Client: A tryptophan sits on a helical stretch of my target, a Clostridium phage protein of the HK97 gp10 family. What kind of minibinder suits the surface around it?

The target sequence is: MAIEFSGFDELVNDLNNLGTIGNKIGRQAVEEGAKIVLEQQKKDAPRDVNDSNHGADKLDITEIKKYSKSGTVVGKVGISAENWEECKHLYFQNYGYELWKNGKMVNTHVGWIDDSFKKCKDKATEKMIEIAKQEIDKIL

The starting binder is: GMTFDEHYARVDEIMANQLAFRKSRDPDDFDDDEDREYNLAFEAAMDEAWDDFQAFLREERAAA

Predicted complex (target, then binder):
Amino acid sequence: MAIEFSGFDELVNDLNNLGTIGNKIGRQAVEEGAKIVLEQQKKDAPRDVNDSNHGADKLDITEIKKYSKSGTVVGKVGISAENWEECKHLYFQNYGYELWKNGKMVNTHVGWIDDSFKKCKDKATEKMIEIAKQEIDKIL
Amino acid sequence: GMTFDEHYARVDEIMANQLAFRKSRDPDDFDDDEDREYNLAFEAAMDEAWDDFQAFLREERAAA
């Protein structure tokens, strides 16, 4: 389970016209944006005060792909399938499933994934555009 | 209806299938529409599990 975001729609055509080098630039830019999203998730994810091993430390950049139909480069940040067993409580806390199993409503963590992204979305977007423009300028 | 334990098992199965898919993939393949199609199916399965669980919770509240 991960937040999916796409970079810079206005630069997609420019990157697609650059062929293989445009793919490298697009991947690099989205990787830098994804690092910003990941750092915010690690700050905002629930942590058990009695646990020395936090699932939040296993959050990761799970995917960076280009989709050929749209030309869109996307990043996914959150819980990887590889780390599911260590992180799955973060998923259930986001949706409140544990609250219903215990018969008690606790709202402290519901929606933490979307709330985390809202805090860093603009910064991550600005970073991705900055990197893409800098790398395009280097080859002109 | 879906109980808590049935919901957890369904989500665990969906995530196990995602792990098997990722193991079958080339991590270096940047331009991959097959990954897009799987990710859409994965999101739909998670949404369906969530919807079914919400229906169960509504039935439990109505029976109380």

Consultant: Each trial changes the binder and is compared with the running best, initially the starting design. All structures, and all verdicts on binding, are computed rather than measured.

Client: Would changing phenylalanine 30 to tryptophan make the binder better?

Consultant: Probably not; predicted binding looks unchanged. This enlarges a ring in the loop between the binder's two helices. Neither version can be placed reliably on the target, so there are no contacts to interpret.

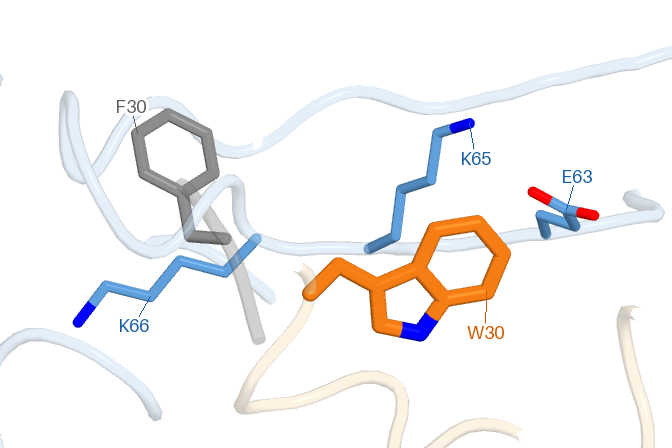
Phenylalanine 30 to tryptophan, with the old binder laid onto the new pose, shows the old side chain in gray, the new in orange and target Glu63, Lys65 and Lys66 in blue. Here and below, any dashes link polar atoms that lie close in one sampled model; the discussion ignores those that don't recur across predictions.

Client: With arginine 36 to proline, would the binder hold on more firmly?

Consultant: No, less firmly, by prediction. Neither version has a dependable pose, but position 36 lies in the second helix, which proline may disturb because it lacks a backbone amide hydrogen.

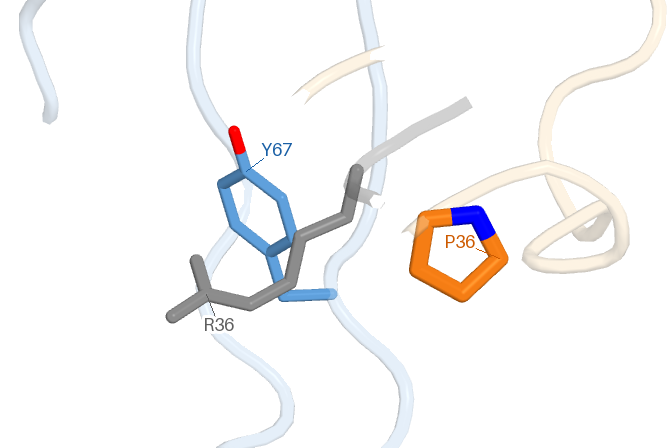
Arginine 36 to proline is shown with target Tyr67.

Client: Does asparagine 39 to histidine reduce binding?

Consultant: No, predicted binding holds. A ring replaces a small amide on the second helix, and the binder's placement remains uncertain.

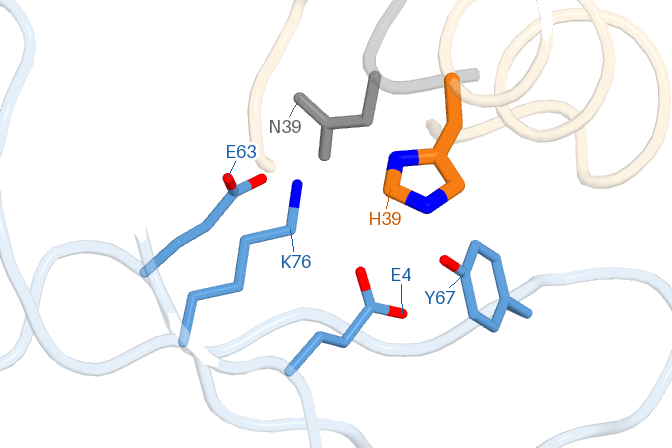
Asparagine 39 to histidine is shown with target Glu4, Glu63, Tyr67 and Lys76.

Client: Which way does binding move with tyrosine 8 to alanine plus arginine 61 to alanine?

Consultant: Nowhere; the prediction stays flat. Each helix loses a large side chain, but without a settled pose, this says little about their value in a well-seated binder.

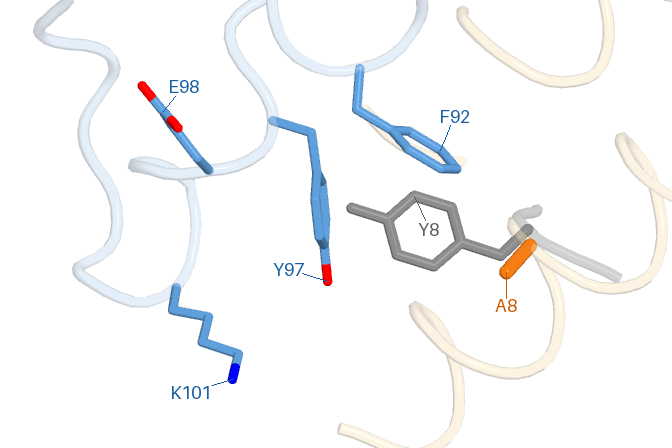
Tyrosine 8 to alanine is shown with target Phe92, Tyr97, Glu98 and Lys101.

Client: Would leucine 19 to tryptophan improve the binder?

Consultant: Probably not; it looks about the same. The extra bulk on the first helix yields no clear binding arrangement.

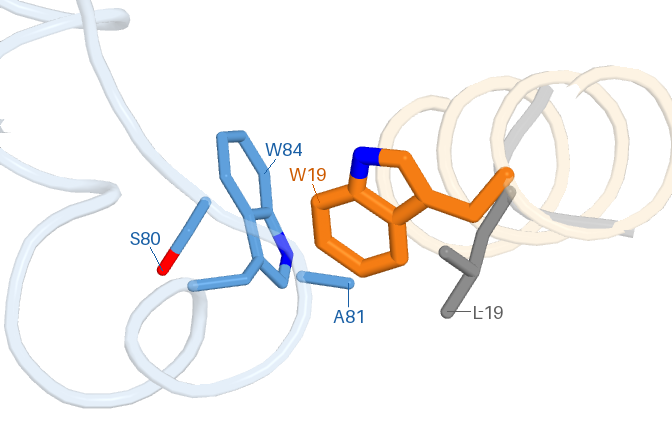
Leucine 19 to tryptophan is shown with target Ser80, Ala81 and Trp84, the old binder laid onto the new pose.

Client: Would asparagine 39 to glutamate give a firmer hold?

Consultant: No, the expected hold is about as firm as before. Like histidine, the acid leaves the pose unresolved. The starting design remains the running best.

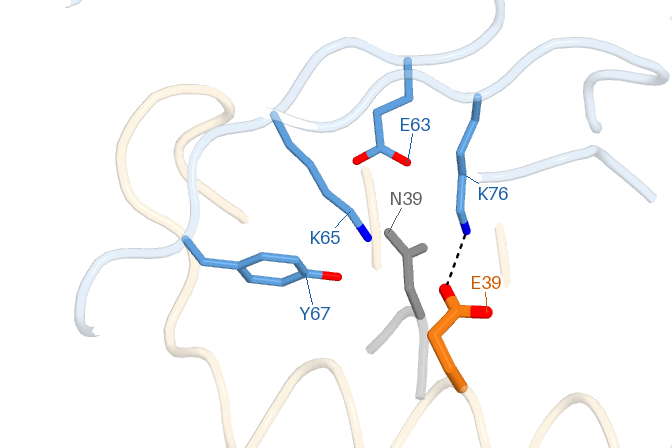
Asparagine 39 to glutamate is shown with target Glu63, Lys65, Tyr67 and Lys76.

Client: Does valine 11 to phenylalanine reduce binding?

Consultant: No, it increases predicted binding. The binder now takes a defined pose, with Phe11 on its first helix resting against target Trp84 and Phe92. The larger ring plausibly fills this aromatic patch better than valine and anchors the helix. The change is carried forward.

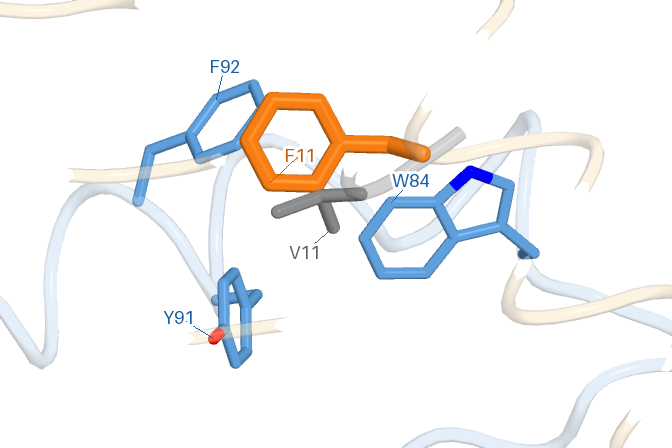
Valine 11 to phenylalanine is shown with target Trp84, Tyr91 and Phe92.

Client: Where does binding go with phenylalanine 30 to aspartate plus phenylalanine 53 to methionine?

Consultant: It stays level in the prediction. Binder Phe30 lies against target Lys65 and Tyr67, and its backbone hydrogen-bonds to Lys66 and Ser68. Aspartate instead touches those last two and forms a salt bridge with target Arg27, perhaps trading one kind of contact for another. On the second helix, either residue at 53 only grazes target Phe92. Neither change is kept.

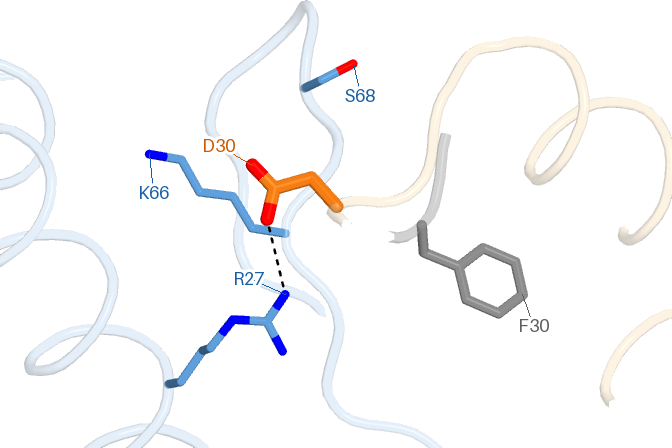
Phenylalanine 30 to aspartate is shown with target Arg27, Lys66 and Ser68, the old binder laid onto the new pose.

Client: Would tryptophan 50 to methionine make a better binder?

Consultant: Probably, yes. On the second helix, tryptophan meets target Phe92, Tyr95 and Gly96, whereas methionine meets Tyr91, Phe92 and Tyr95. The pose shifts: binder Gln18 reaches target Ala81 and binder Arg22 hydrogen-bonds to the backbone of target Thr62, while some loop contacts disappear. A flexible, nonpolar chain may settle among these rings more easily than a rigid indole. This becomes the running best.

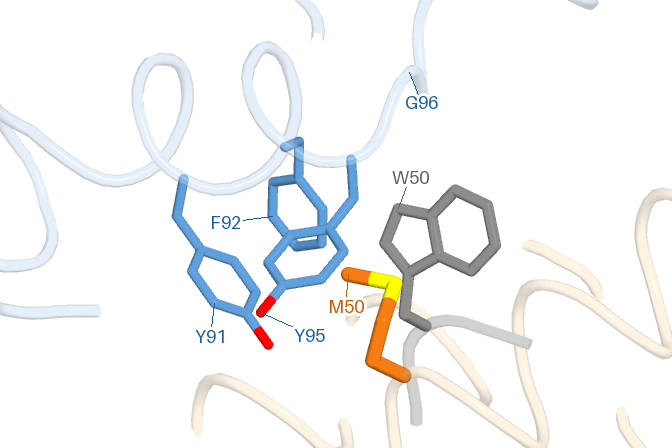
Tryptophan 50 to methionine is shown with target Tyr91, Phe92, Tyr95 and Gly96.

Client: With aspartate 29 to isoleucine and aspartate 32 to glycine, would the binder grip more firmly?

Consultant: Yes, more firmly, as modelled. Both loop positions keep their backbone hydrogen bonds, 29 to target Lys65 and 32 to the backbone of target Lys66, so those contacts don't explain the gain. Removing two charges may ease repulsion within this acidic loop, or glycine may help it turn. Neither change can be credited alone, and both are carried forward.

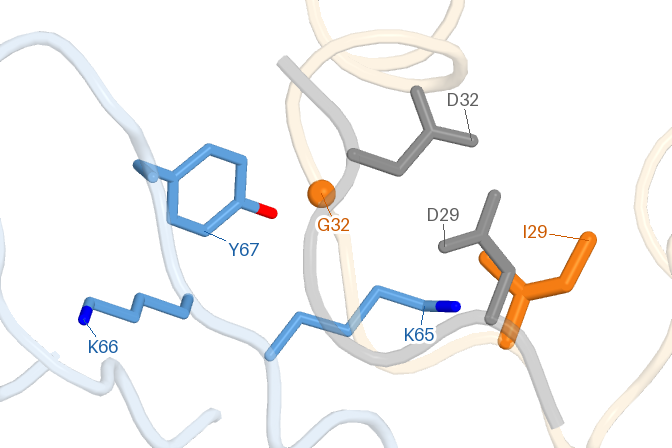
Aspartate 32 to glycine and aspartate 29 to isoleucine are shown with target Lys65, Lys66 and Tyr67.

Client: Does phenylalanine 11 to arginine, together with methionine 50 to leucine, reduce binding?

Consultant: Yes, predicted binding falls. In the running best, Phe11 touches target Trp84, Tyr91 and Phe92; arginine loses Trp84. Leucine keeps only target Tyr95 from methionine's partners. Binder Met46 also loses its contact with target Trp84 and its backbone hydrogen bond to target Tyr91. Poorer coverage of the aromatic patch is a likely cause, though either change could be responsible.

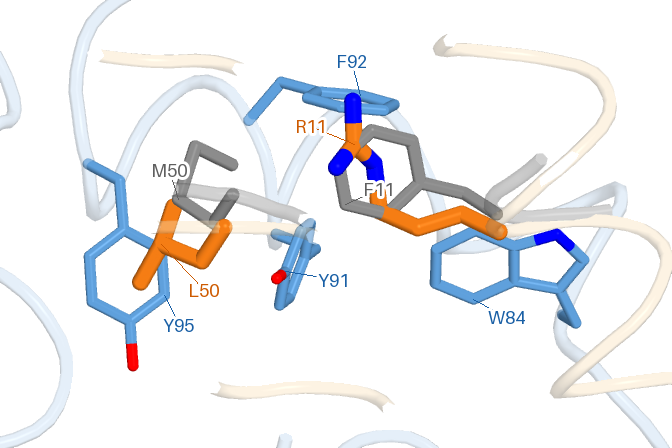
Phenylalanine 11 to arginine and methionine 50 to leucine are shown with target Trp84, Tyr91, Phe92 and Tyr95.

Client: Which direction does binding move with phenylalanine 11 to valine?

Consultant: Downward, by prediction. Valine still touches target Trp84 and Phe92 but misses Tyr91, and binder Met46 loses the same contacts again. This suggests that the ring supports neighbouring packing as well as its own. Phenylalanine stays.

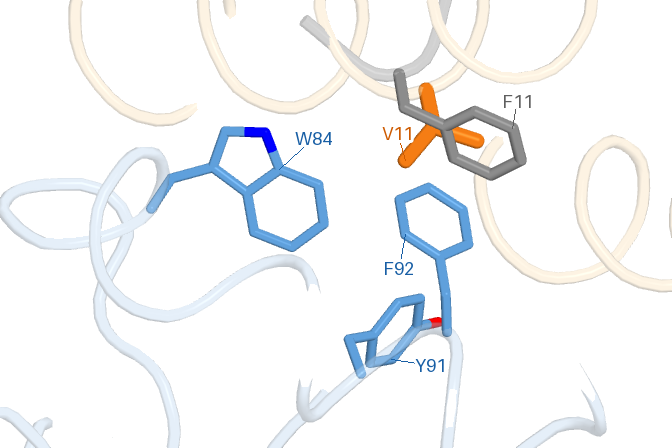
Phenylalanine 11 to valine is shown with target Trp84, Tyr91 and Phe92.

Client: Would aspartate 12 to glycine plus asparagine 39 to aspartate make the binder better?

Consultant: Probably not; it looks far worse, and no reliable pose remains. In the running best, Asp12 on the first helix hydrogen-bonds to target Trp84 and forms a salt bridge with target Lys88, despite the target's nearby Glu85. Binder Asn39 hydrogen-bonds to target Glu63. Glycine removes the side chain at 12 and may loosen the helix, while aspartate at 39 would face another acid. The trial cannot separate these effects.

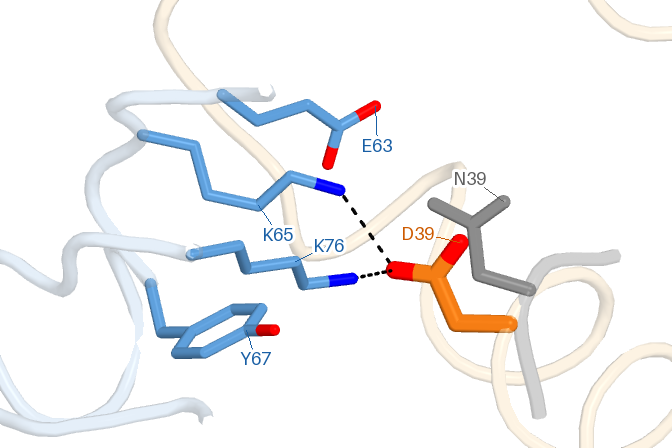
Asparagine 39 to aspartate is shown with target Glu63, Lys65, Tyr67 and Lys76.

Client: Would phenylalanine 11 to histidine tighten the hold?

Consultant: No, the predicted hold is about the same. Like arginine, histidine touches target Tyr91 and Phe92 and loses Trp84, but here binder Met46 keeps its contacts. A flat aromatic ring may therefore matter more than touching Trp84 directly. The running best is unchanged.

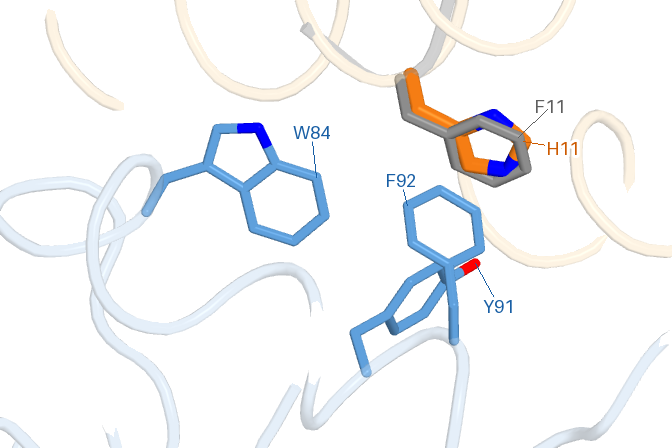
Phenylalanine 11 to histidine is shown with target Trp84, Tyr91 and Phe92.

Client: Does leucine 19 to aspartate, with aspartate 35 to leucine, reduce binding?

Consultant: Yes, predicted binding drops sharply. Binder Leu19 rests against target Ala81 and Glu82. Aspartate keeps only Ala81 and may repel Glu82, which also loses its salt bridge with binder Arg22. On the second helix, leucine at 35 touches target Glu63 and Lys65 but gives up aspartate's salt bridge to that lysine. Disrupted charge pairing at either place could explain the loss.

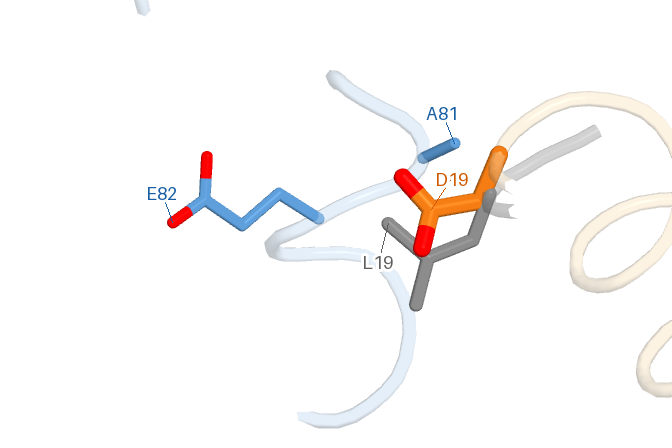
Leucine 19 to aspartate is shown with target Ala81 and Glu82.

Client: Which way does binding move with leucine 19 to arginine?

Consultant: Nowhere; computed binding stays flat. Arginine preserves the packing against target Ala81 and Glu82 and adds a hydrogen bond to Ala81's backbone. Its long chain seems to substitute for leucine without a net gain, so leucine stays.

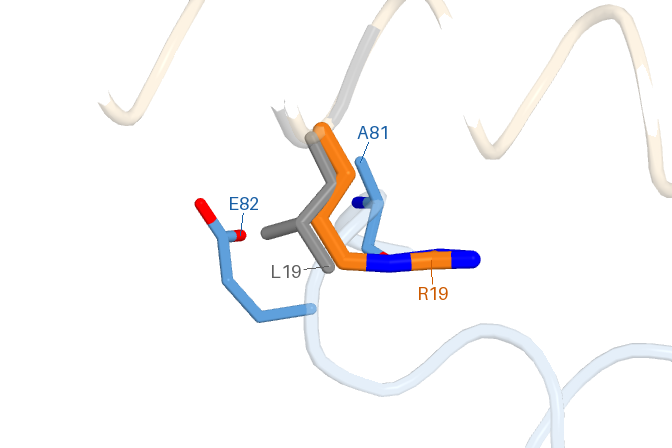
Leucine 19 to arginine is shown with target Ala81 and Glu82.

Client: Which design is best overall?

Consultant: The one combining valine 11 to phenylalanine, tryptophan 50 to methionine, aspartate 29 to isoleucine and aspartate 32 to glycine. It is predicted to bind far better than the start, with a confidently modelled interface.

Its sequence is: GMTFDEHYARFDEIMANQLAFRKSRDPDIFDGDEDREYNLAFEAAMDEAMDDFQAFLREERAAA

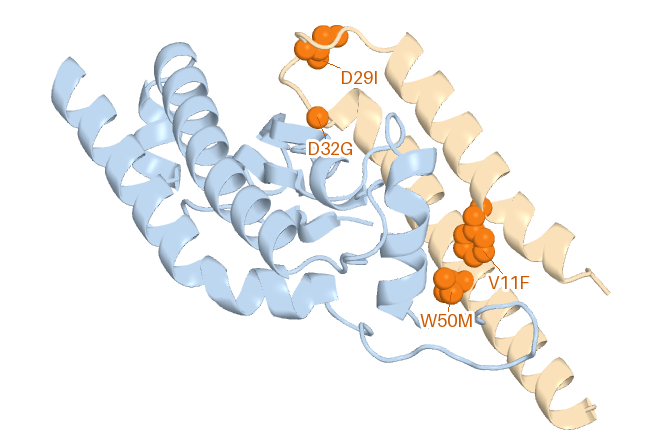
The whole final complex shows the target in pale blue and the binder in pale orange, with side chains that differ from the start as orange spheres.

Client: So what does this target want from a binder?

Consultant: The predictions favor covering target Trp84, Tyr91, Phe92 and Tyr95, with an aromatic ring at binder position 11 and a flexible methionine at 50, supported by binder Met46. They favor a loop whose backbone bonds to target Lys65 and Lys66, with isoleucine at 29 and glycine at 32 preferred, as a pair, over aspartates.

Around these, they favor keeping the polar partnerships: binder Asp12 with target Trp84 and Lys88, binder Arg22 with target Glu82, binder Asp35 with target Lys65, and binder Asn39 with target Glu63, although no trial isolates these bonds. Binder position 19 accepts leucine or arginine.

They argue against valine at binder position 11, tryptophan at 50 and proline at 36, and against combining arginine at 11 with leucine at 50. The largest predicted losses come from glycine at 12 with aspartate at 39, and aspartate at 19 with leucine at 35. Each of those pairs removes a salt bridge and puts an acid near a target glutamate.